# Side-chain requirements for a nanobody against a DUF1565 protein

The site considered here, on a bacterial DUF1565 domain-containing protein, poses a problem of mixed chemistry. It is built mostly from loops, which place nonpolar side chains beside backbone peptide groups and acidic residues. A binder must cover the nonpolar surface while compensating the polar groups for any water it displaces.

The binder is a nanobody, and each variant is made from and compared with the best design so far, called the working design. However plausible they look, the structures and binding effects described here are all computed, with no measurement behind them.

Target sequence: MRVKQRVDIDVNYDCADSTGTYNLYWQTLDIDFNIEKEVHYVEPSGSCGGNTPCYLTIQEAIDAAGSRATIKIAEGRYYEDLTLSSPKVLTLQGGWDTAFTTRTSNTTVDSLSISSGTVTAEYLICQ

Starting nanobody: EVQLVESGGGLVQAGGSLRLSCVASGITVEDSHLAWYRQPPGNERDWVATIYGRGMYYADSVKGRFTVSRDNAKNTLYLQMNSLEPEDTATYYCWDFDNKIWGQGTLVTVSS

Folding the sequences together gives this model.
Amino acid sequence: MRVKQRVDIDVNYDCADSTGTYNLYWQTLDIDFNIEKEVHYVEPSGSCGGNTPCYLTIQEAIDAAGSRATIKIAEGRYYEDLTLSSPKVLTLQGGWDTAFTTRTSNTTVDSLSISSGTVTAEYLICQ
Amino acid sequence: EVQLVESGGGLVQAGGSLRLSCVASGITVEDSHLAWYRQPPGNERDWVATIYGRGMYYADSVKGRFTVSRDNAKNTLYLQMNSLEPEDTATYYCWDFDNKIWGQGTLVTVSS
Repeated sequence: MRVKQRVDIDVNYDCADSTGTYNLYWQTLDIDFNIEKEVHYVEPSGSCGGNTPCYLTIQEAIDAAGSRATIKIAEGRYYEDLTLSSPKVLTLQGGWDTAFTTRTSNTTVDSLSISSGTVTAEYLICQ
Repeated sequence: EVQLVESGGGLVQAGGSLRLSCVASGITVEDSHLAWYRQPPGNERDWVATIYGRGMYYADSVKGRFTVSRDNAKNTLYLQMNSLEPEDTATYYCWDFDNKIWGQGTLVTVSS
């Protein structure tokens, strides 16, 4: 079964990429339901709704992630200048509630700089 | 040995203010992931605020009323509590995420 997934990021409005530029794009993914996904959770209380591994900062999750991972980030304002300088393929999913059950808002960071690797960002705002 | 010692708790009228201190030893507060938690009577410990680097993060129930800060020269974490309500009555603890160490707690009672 082939499923099209569209990933839409608004990098021209809310995020400055001081080391590079990434564009709004569409992608199509073939989903294999037997592949386990590496997932990391970020939430400043350290609880992550009981989900593990849980990180206080987004950068810690980026640094700890393997070569291909999803980072789920609770909604709110994070005072971080994010960097990715290794050849990882990461999906940053912002806007989660603190229990990580629904997405109702956005995650805001100071900046995102990518010198190596790939980031797909969802519900992520730079200001 | 890492130690966290809270102080500054007491009895205060609703609408009042109080500043809690957490004096640290064995760590440098500037470089640490530190938090305040509180335990209301008969209840579990609840997260109040986290500080790390430039970031200060708050539970919804205290946003706009409480401010977390630190004095690096005194190696001390602070919690400034304004517009206190009876629901803020709890034992307040500081927490070191890196070493998983609690302080002993300081009791805050807010009377109506």

Numbering runs sequentially along each chain and follows no antibody convention.

## 1. H33Q

The binder's His33, in CDR1, lies against target Leu56 and hydrogen-bonds to Glu60 on a target helix. Where H33Q is made, predicted affinity climbs, and the variant becomes the working design. Gln33 keeps both interactions, so the contacts alone do not explain the gain, although a flexible amide may meet the carboxylate more easily than a ring does.

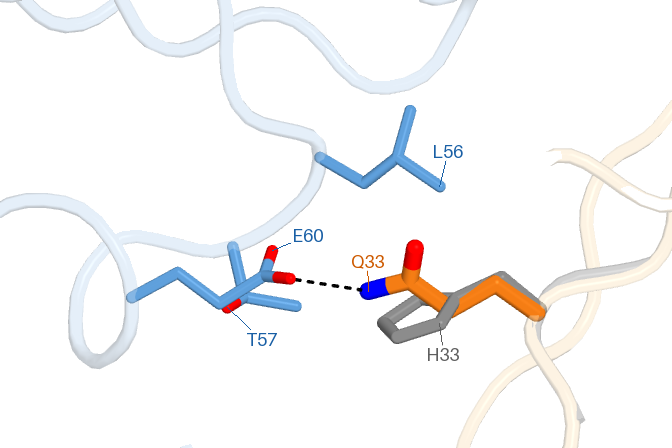
H33Q, with the old side chain in gray, the new one in orange, and target Leu56, Thr57 and Glu60 in blue. Here and below, any dashes link polar atoms that lie close in one sampled model; the discussion ignores those that don't recur across predictions.

## 2. T50S

The binder's Thr50, in CDR2, hydrogen-bonds to the backbone of target Pro44. Adding T50S should make binding tighter, and the change is carried forward. Ser50 retains the bond, while binder Tyr52 gains contact with target Pro44 and Leu56 and a hydrogen bond to the Leu56 backbone. Removing a methyl group probably lets Tyr52 settle closer, outweighing the loss of the bond between binder Gln33 and target Glu60.

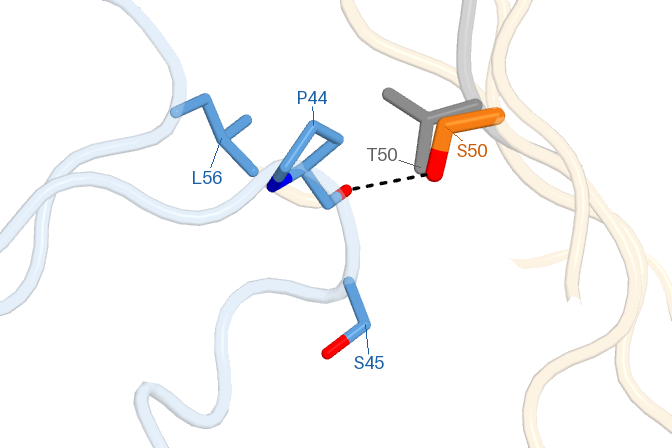
T50S beside target Pro44, Ser45 and Leu56.

## 3. Y57F

The binder's Tyr57, in CDR2, rests against target Pro44 and Tyr78. According to the prediction, the Y57F variant binds far worse than the working design, which is retained. No reliable placement on the target emerges. Only the hydroxyl is removed, which suggests that it matters, though the modelled contacts do not show why.

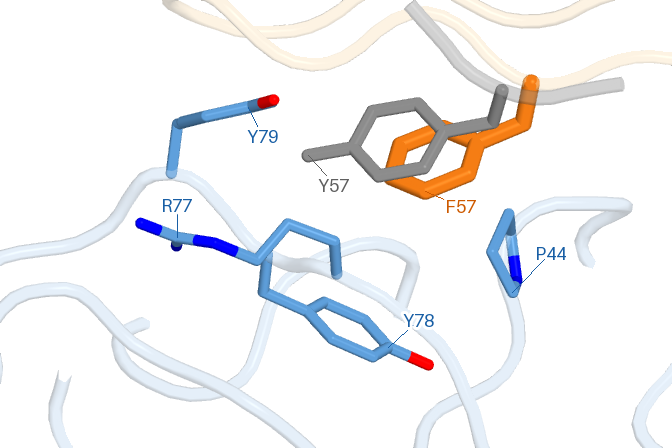
Y57F with target Pro44, Arg77, Tyr78 and Tyr79.

## 4. Q33R and M56V

The binder's Gln33 now touches only target Leu56, while its Met56, in CDR2, grazes target Tyr79. According to the prediction, Q33R with M56V makes the binder better at holding the target, and both changes are kept.

Arg33 stays against Leu56 and forms a salt bridge with target Glu60, whereas Val56 remains peripheral. Arginine suits this spot because its hydrocarbon stem can cover leucine while its charged tip reaches the acid. That is the likely source of the gain, but neither change is tested alone.

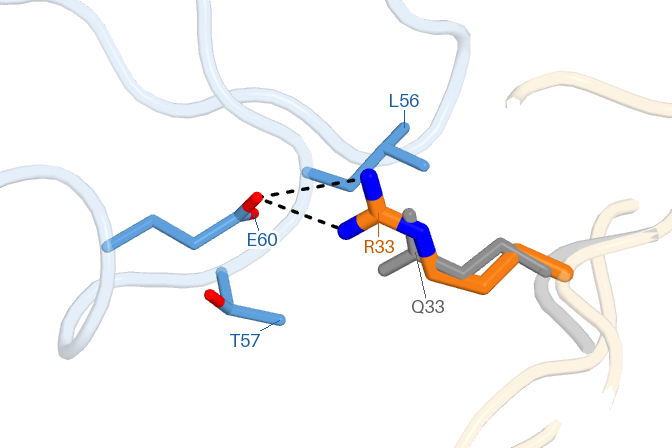
Q33R near target Leu56, Thr57 and Glu60.

## 5. Y57Q

This change replaces the binder's Tyr57 ring, which meets target Pro44 and Tyr78, with a polar amide. With Y57Q, the binder is expected to hold the target far less firmly, and the change is dropped. The modelled complex is uncertain, but hydrogen-bonding capacity alone appears insufficient here.

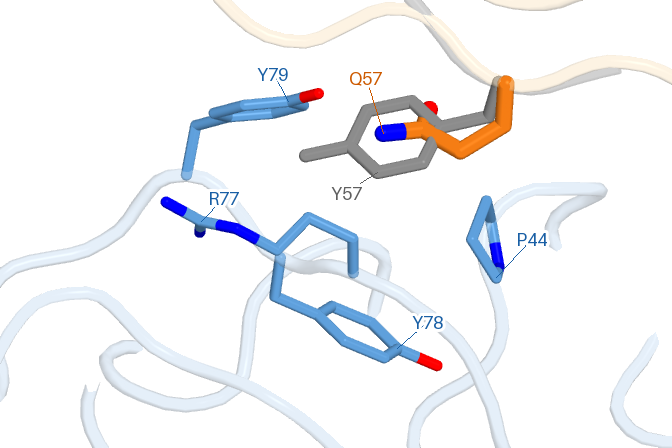
Y57Q laid onto the earlier design's pose, near target Pro44 and Tyr78.

## 6. Y57L

Leucine offers an aliphatic alternative to binder Tyr57 against target Pro44 and Tyr78. Where Y57L is made, predicted affinity falls steeply, so tyrosine stays. No dependable binding geometry is found. Hydrophobicity apparently cannot substitute for a flat ring bearing a hydroxyl.

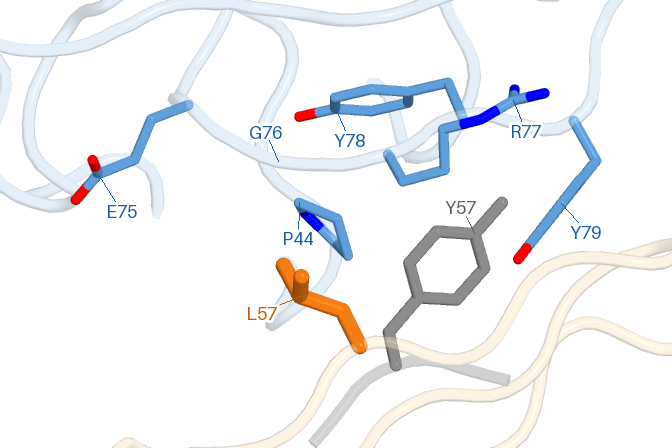
Y57L among target Pro44, Arg77, Tyr78 and Tyr79.

## 7. R33Y and G55S

The binder's Arg33 spans target Leu56 and Glu60, and its Gly55, in CDR2, only brushes target Tyr79. Adding R33Y and G55S should make binding much weaker, and neither is adopted. The variant cannot be placed with confidence. Tyrosine cannot form the salt bridge, and serine may strain a loop shaped around glycine, so either could be responsible.

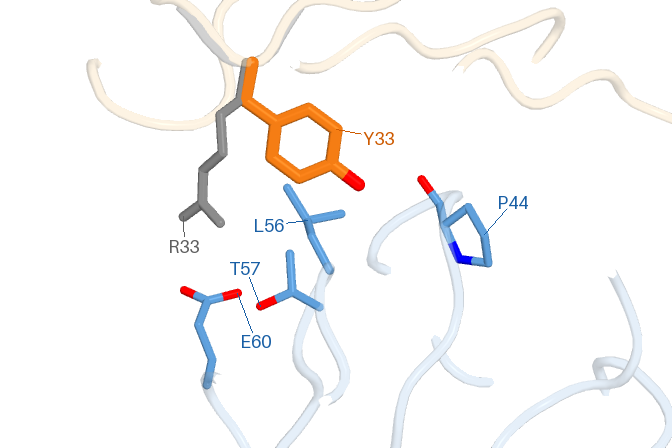
R33Y overlaid on the earlier design's pose, with target Leu56 and Glu60.

## 8. Y52E and G55Q

The binder's Tyr52 covers target Pro44, Leu56 and Thr57 and bonds to the Leu56 backbone, while its Gly55 sits at the edge of target Tyr79. In the prediction, Y52E with G55Q seems to hurt binding severely, and the working design stands. The new contacts are unresolved. A carboxylate probably fits this largely nonpolar patch poorly, but the loss of glycine may also contribute.

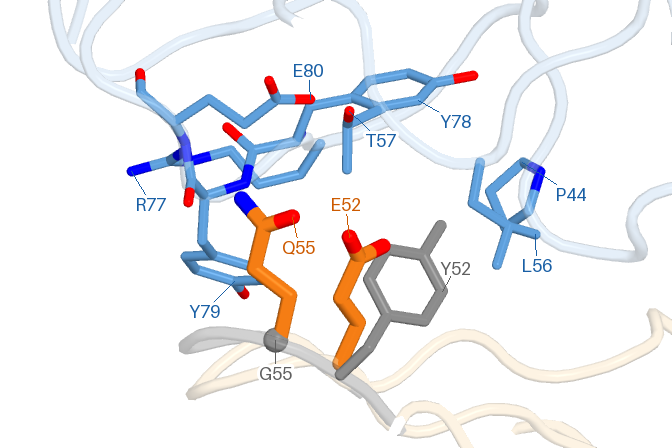
Y52E and G55Q on the earlier design's pose, with target Pro44, Leu56, Thr57 and Tyr79.

## 9. R33L and R54K

The binder's Arg33 touches target Leu56 and pairs with Glu60. Its Arg54, in CDR2, lies along target Tyr79, bonds to that residue's backbone, and forms salt bridges with target Asp81 and Asp110. According to the prediction, the variant with R33L and R54K binds far worse than the working design, and it is set aside. No trustworthy complex results. Since lysine preserves a charge and leucine removes one, R33L is the likelier cause, though this pair cannot establish it.

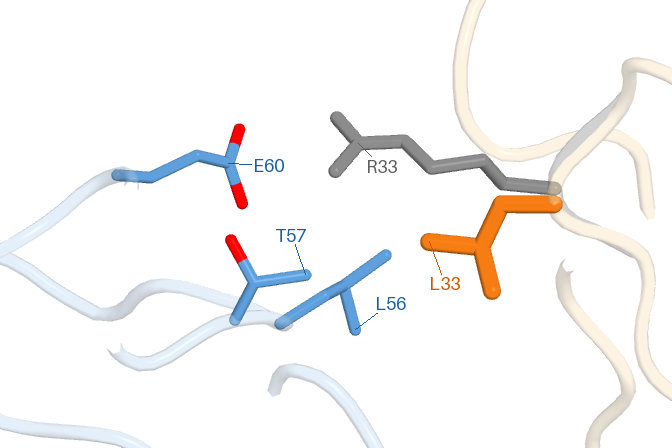
R33L superimposed on the earlier design's pose, near target Leu56, Thr57 and Glu60.

## 10. R33F

Here binder Arg33, the partner of target Leu56 and Glu60, is replaced on its own. According to the prediction, R33F makes the binder much worse at holding the target, so arginine remains. The variant has no well-defined placement. Phenylalanine could cover leucine but offers the carboxylate no polar partner, and its rigid ring may fit poorly.

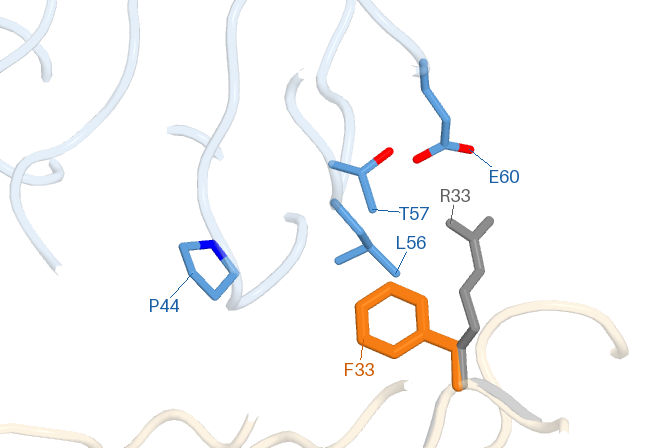
R33F on the earlier design's pose, with target Pro44, Leu56 and Glu60.

## 11. Y57D and F97H

The binder's Tyr57 contacts target Pro44 and Tyr78, and its Phe97, in CDR3, leans on target Ser45 and Leu56. With Y57D and F97H, the modelled binder holds the target far less firmly, and both are discarded. Its orientation is uncertain. Given the other replacements of Tyr57, Y57D could suffice to explain the loss, leaving the effect of F97H unknown.

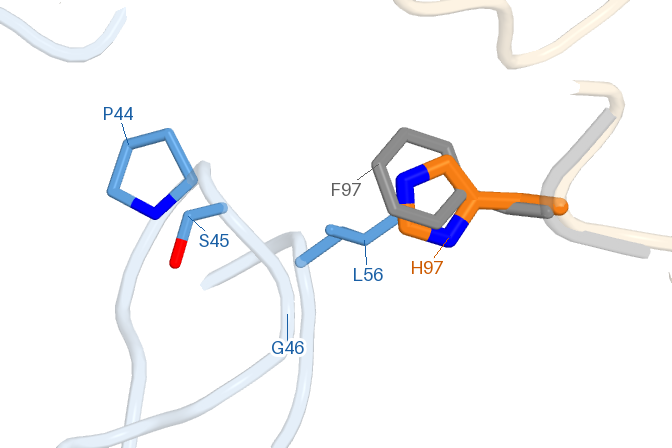
F97H laid onto the earlier design's pose, beside target Ser45, Gly46 and Leu56.

## 12. S50Y and Y52I

The binder's Ser50 bonds to the backbone of target Pro44, and its Tyr52 covers target Pro44, Leu56 and Thr57. Where S50Y and Y52I are made, computed affinity drops sharply, and the pair is rejected. No reliable interface remains to inspect. A tyrosine may well crowd a position where serine already outperforms threonine, although the two changes are not separated here.

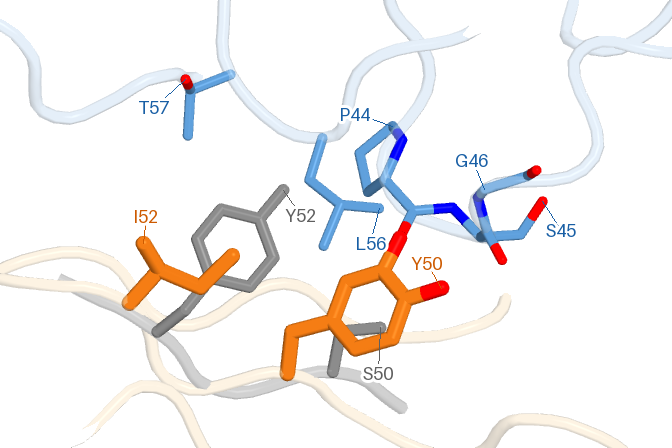
S50Y and Y52I with target Pro44, Ser45, Leu56 and Thr57.

## 13. S50G

This change removes the side chain of binder Ser50, the hydrogen-bond partner of the target's Pro44 backbone. Adding S50G should leave binding about the same, and the working design keeps serine.

Gly50 makes no persistent contact, but binder Tyr52 and Tyr57 gain bonds to the backbones of target Pro44 and Tyr79, respectively. Meanwhile Tyr52 loses its bond to target Leu56, and target Ser45 loses a backbone bond from binder Tyr37 and contact with binder Phe97. These gains and losses appear to balance.

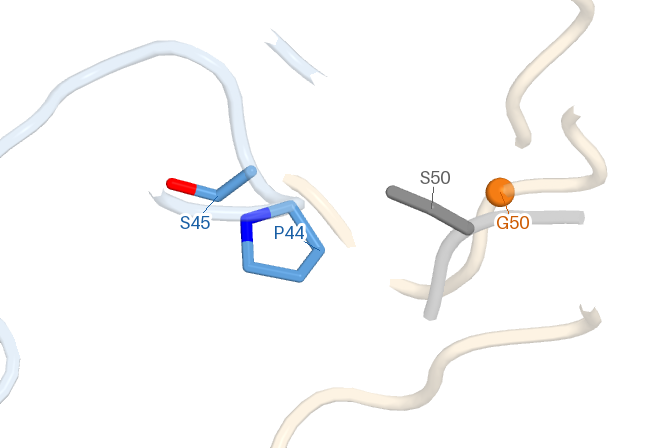
S50G next to target Pro44 and Ser45.

## 14. R54I and F97V

The binder's Arg54 engages target Tyr79, Asp81 and Asp110, while its Phe97 meets target Ser45 and Leu56. In the prediction, R54I with F97V seems to hurt binding greatly, and neither is kept. The bound arrangement is unclear. Isoleucine cannot pair with the aspartates and valine covers less surface than phenylalanine, so both are plausible causes.

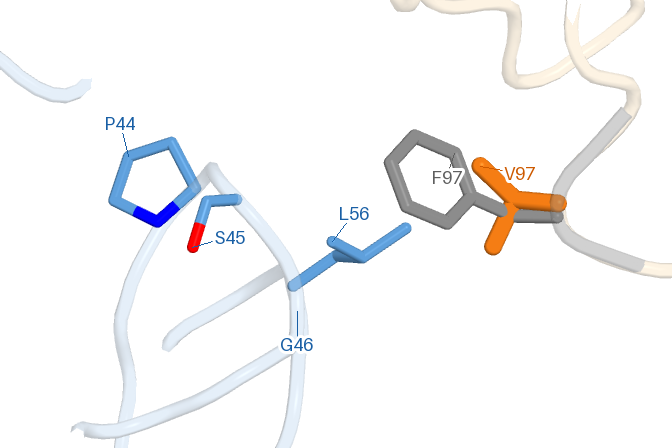
F97V overlaid on the earlier design's pose, near target Ser45 and Leu56.

## 15. R54K

Lysine now replaces binder Arg54, against target Tyr79, Asp81 and Asp110, with no accompanying change. According to the prediction, the R54K variant binds about as well as the working design, which retains arginine.

Lys54 preserves the salt bridges and the contact with Tyr79. It loses the bond to the Tyr79 backbone, but binder Tyr57 gains one. Positive charge thus seems more important than the group carrying it, which also points to R33L as the damaging change in variant 9.

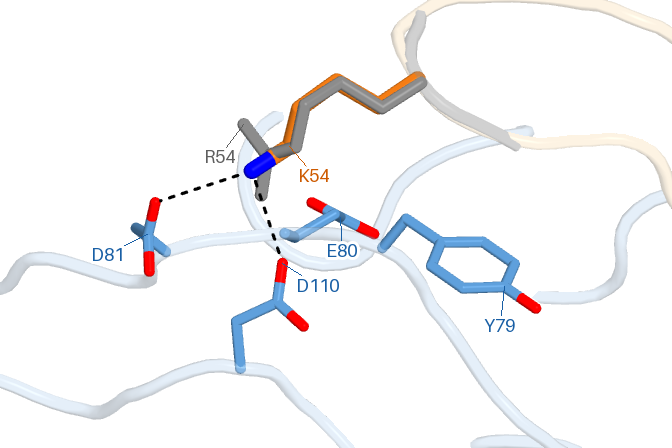
R54K with target Tyr79, Asp81 and Asp110.

## 16. Y52I

The binder's Tyr52 lies over target Pro44, Leu56 and Thr57 and bonds to the Leu56 backbone. According to the prediction, Y52I makes the binder scarcely better or worse at holding the target, and tyrosine stays.

Ile52 still touches Pro44 and Leu56 but gives up the Thr57 contact and the hydrogen bond, and binder Trp47 loses contact with Pro44. Nonpolar coverage appears sufficient here, which implicates S50Y in the result of variant 12.

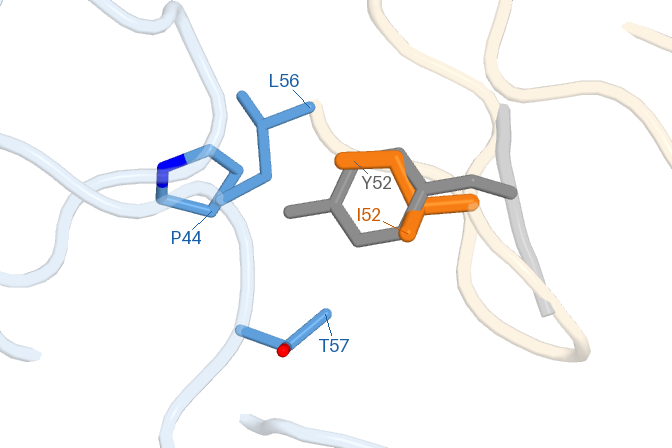
Y52I beside target Pro44, Leu56 and Thr57.

## 17. R54L and F97S

The binder's Arg54 contacts target Tyr79 and bridges Asp81 and Asp110, and its Phe97 covers target Ser45 and Leu56. With R54L and F97S, the binder is predicted to hold the target much less firmly, so the working design is unchanged. No convincing complex emerges. As in variant 14, a charge and an aromatic ring disappear together, and their costs cannot be distinguished.

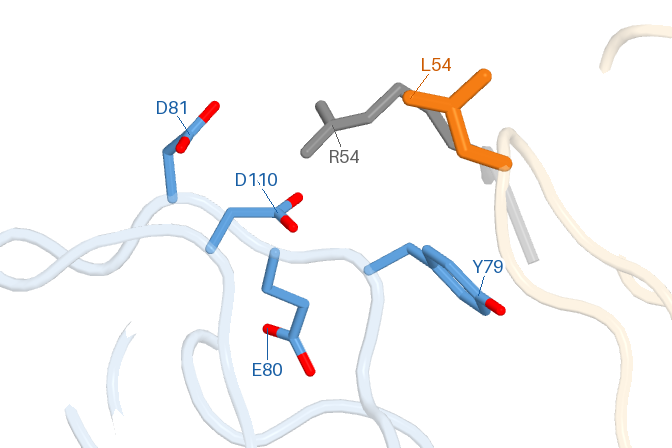
R54L on the earlier design's pose, with target Tyr79, Asp81 and Asp110.

## 18. G55V

The binder's Gly55 makes only glancing contact with target Tyr79. Where G55V is made, predicted affinity plunges, and glycine is retained. The variant has no reliable placement, and so slight a contact does not explain the loss. CDR2 may need a backbone conformation that favors glycine, or may lack room for a side chain. Either would also fit variants 7 and 8.

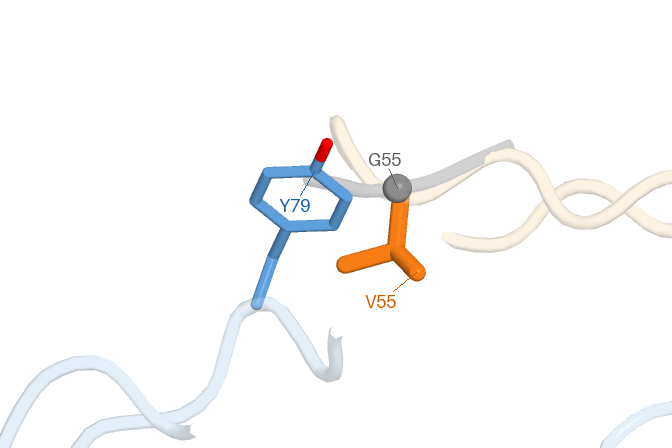
G55V near target Tyr79.

## What the target asks of a binder

The best design is variant 4, which differs from the starting nanobody by H33R, T50S and M56V and is predicted to bind far better.

Final sequence: EVQLVESGGGLVQAGGSLRLSCVASGITVEDSRLAWYRQPPGNERDWVASIYGRGVYYADSVKGRFTVSRDNAKNTLYLQMNSLEPEDTATYYCWDFDNKIWGQGTLVTVSS

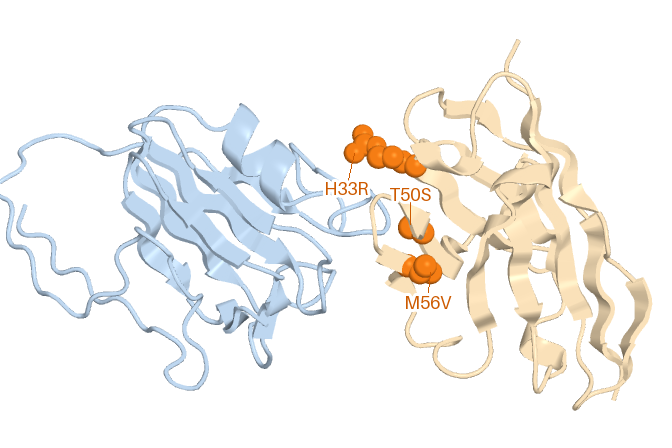
The final complex, with the target in pale blue, the binder in pale orange, and side chains that differ from the start as orange spheres.

The predictions favor a binder that covers target Pro44 and Leu56 and meets the nearby acids with positive charge. Binder position 33 does best with arginine facing target Glu60, in a design that also carries the peripheral Val56. Position 54 accepts arginine or lysine facing target Asp81 and Asp110.

Over the nonpolar patch, binder position 52 accepts tyrosine or isoleucine, whereas position 57 favors tyrosine over every alternative tried. Position 50 favors a small residue, serine or glycine, and position 55 favors glycine. The binder's Phe97 and its framework residues Tyr37 and Trp47 complete the interface around target Ser45, though none is tested alone.

The predictions argue against replacing binder Tyr57 or Gly55, placing aromatic or purely aliphatic side chains at position 33, and adding bulk at position 50. They also disfavor giving up the charge at position 54 together with the ring at position 97.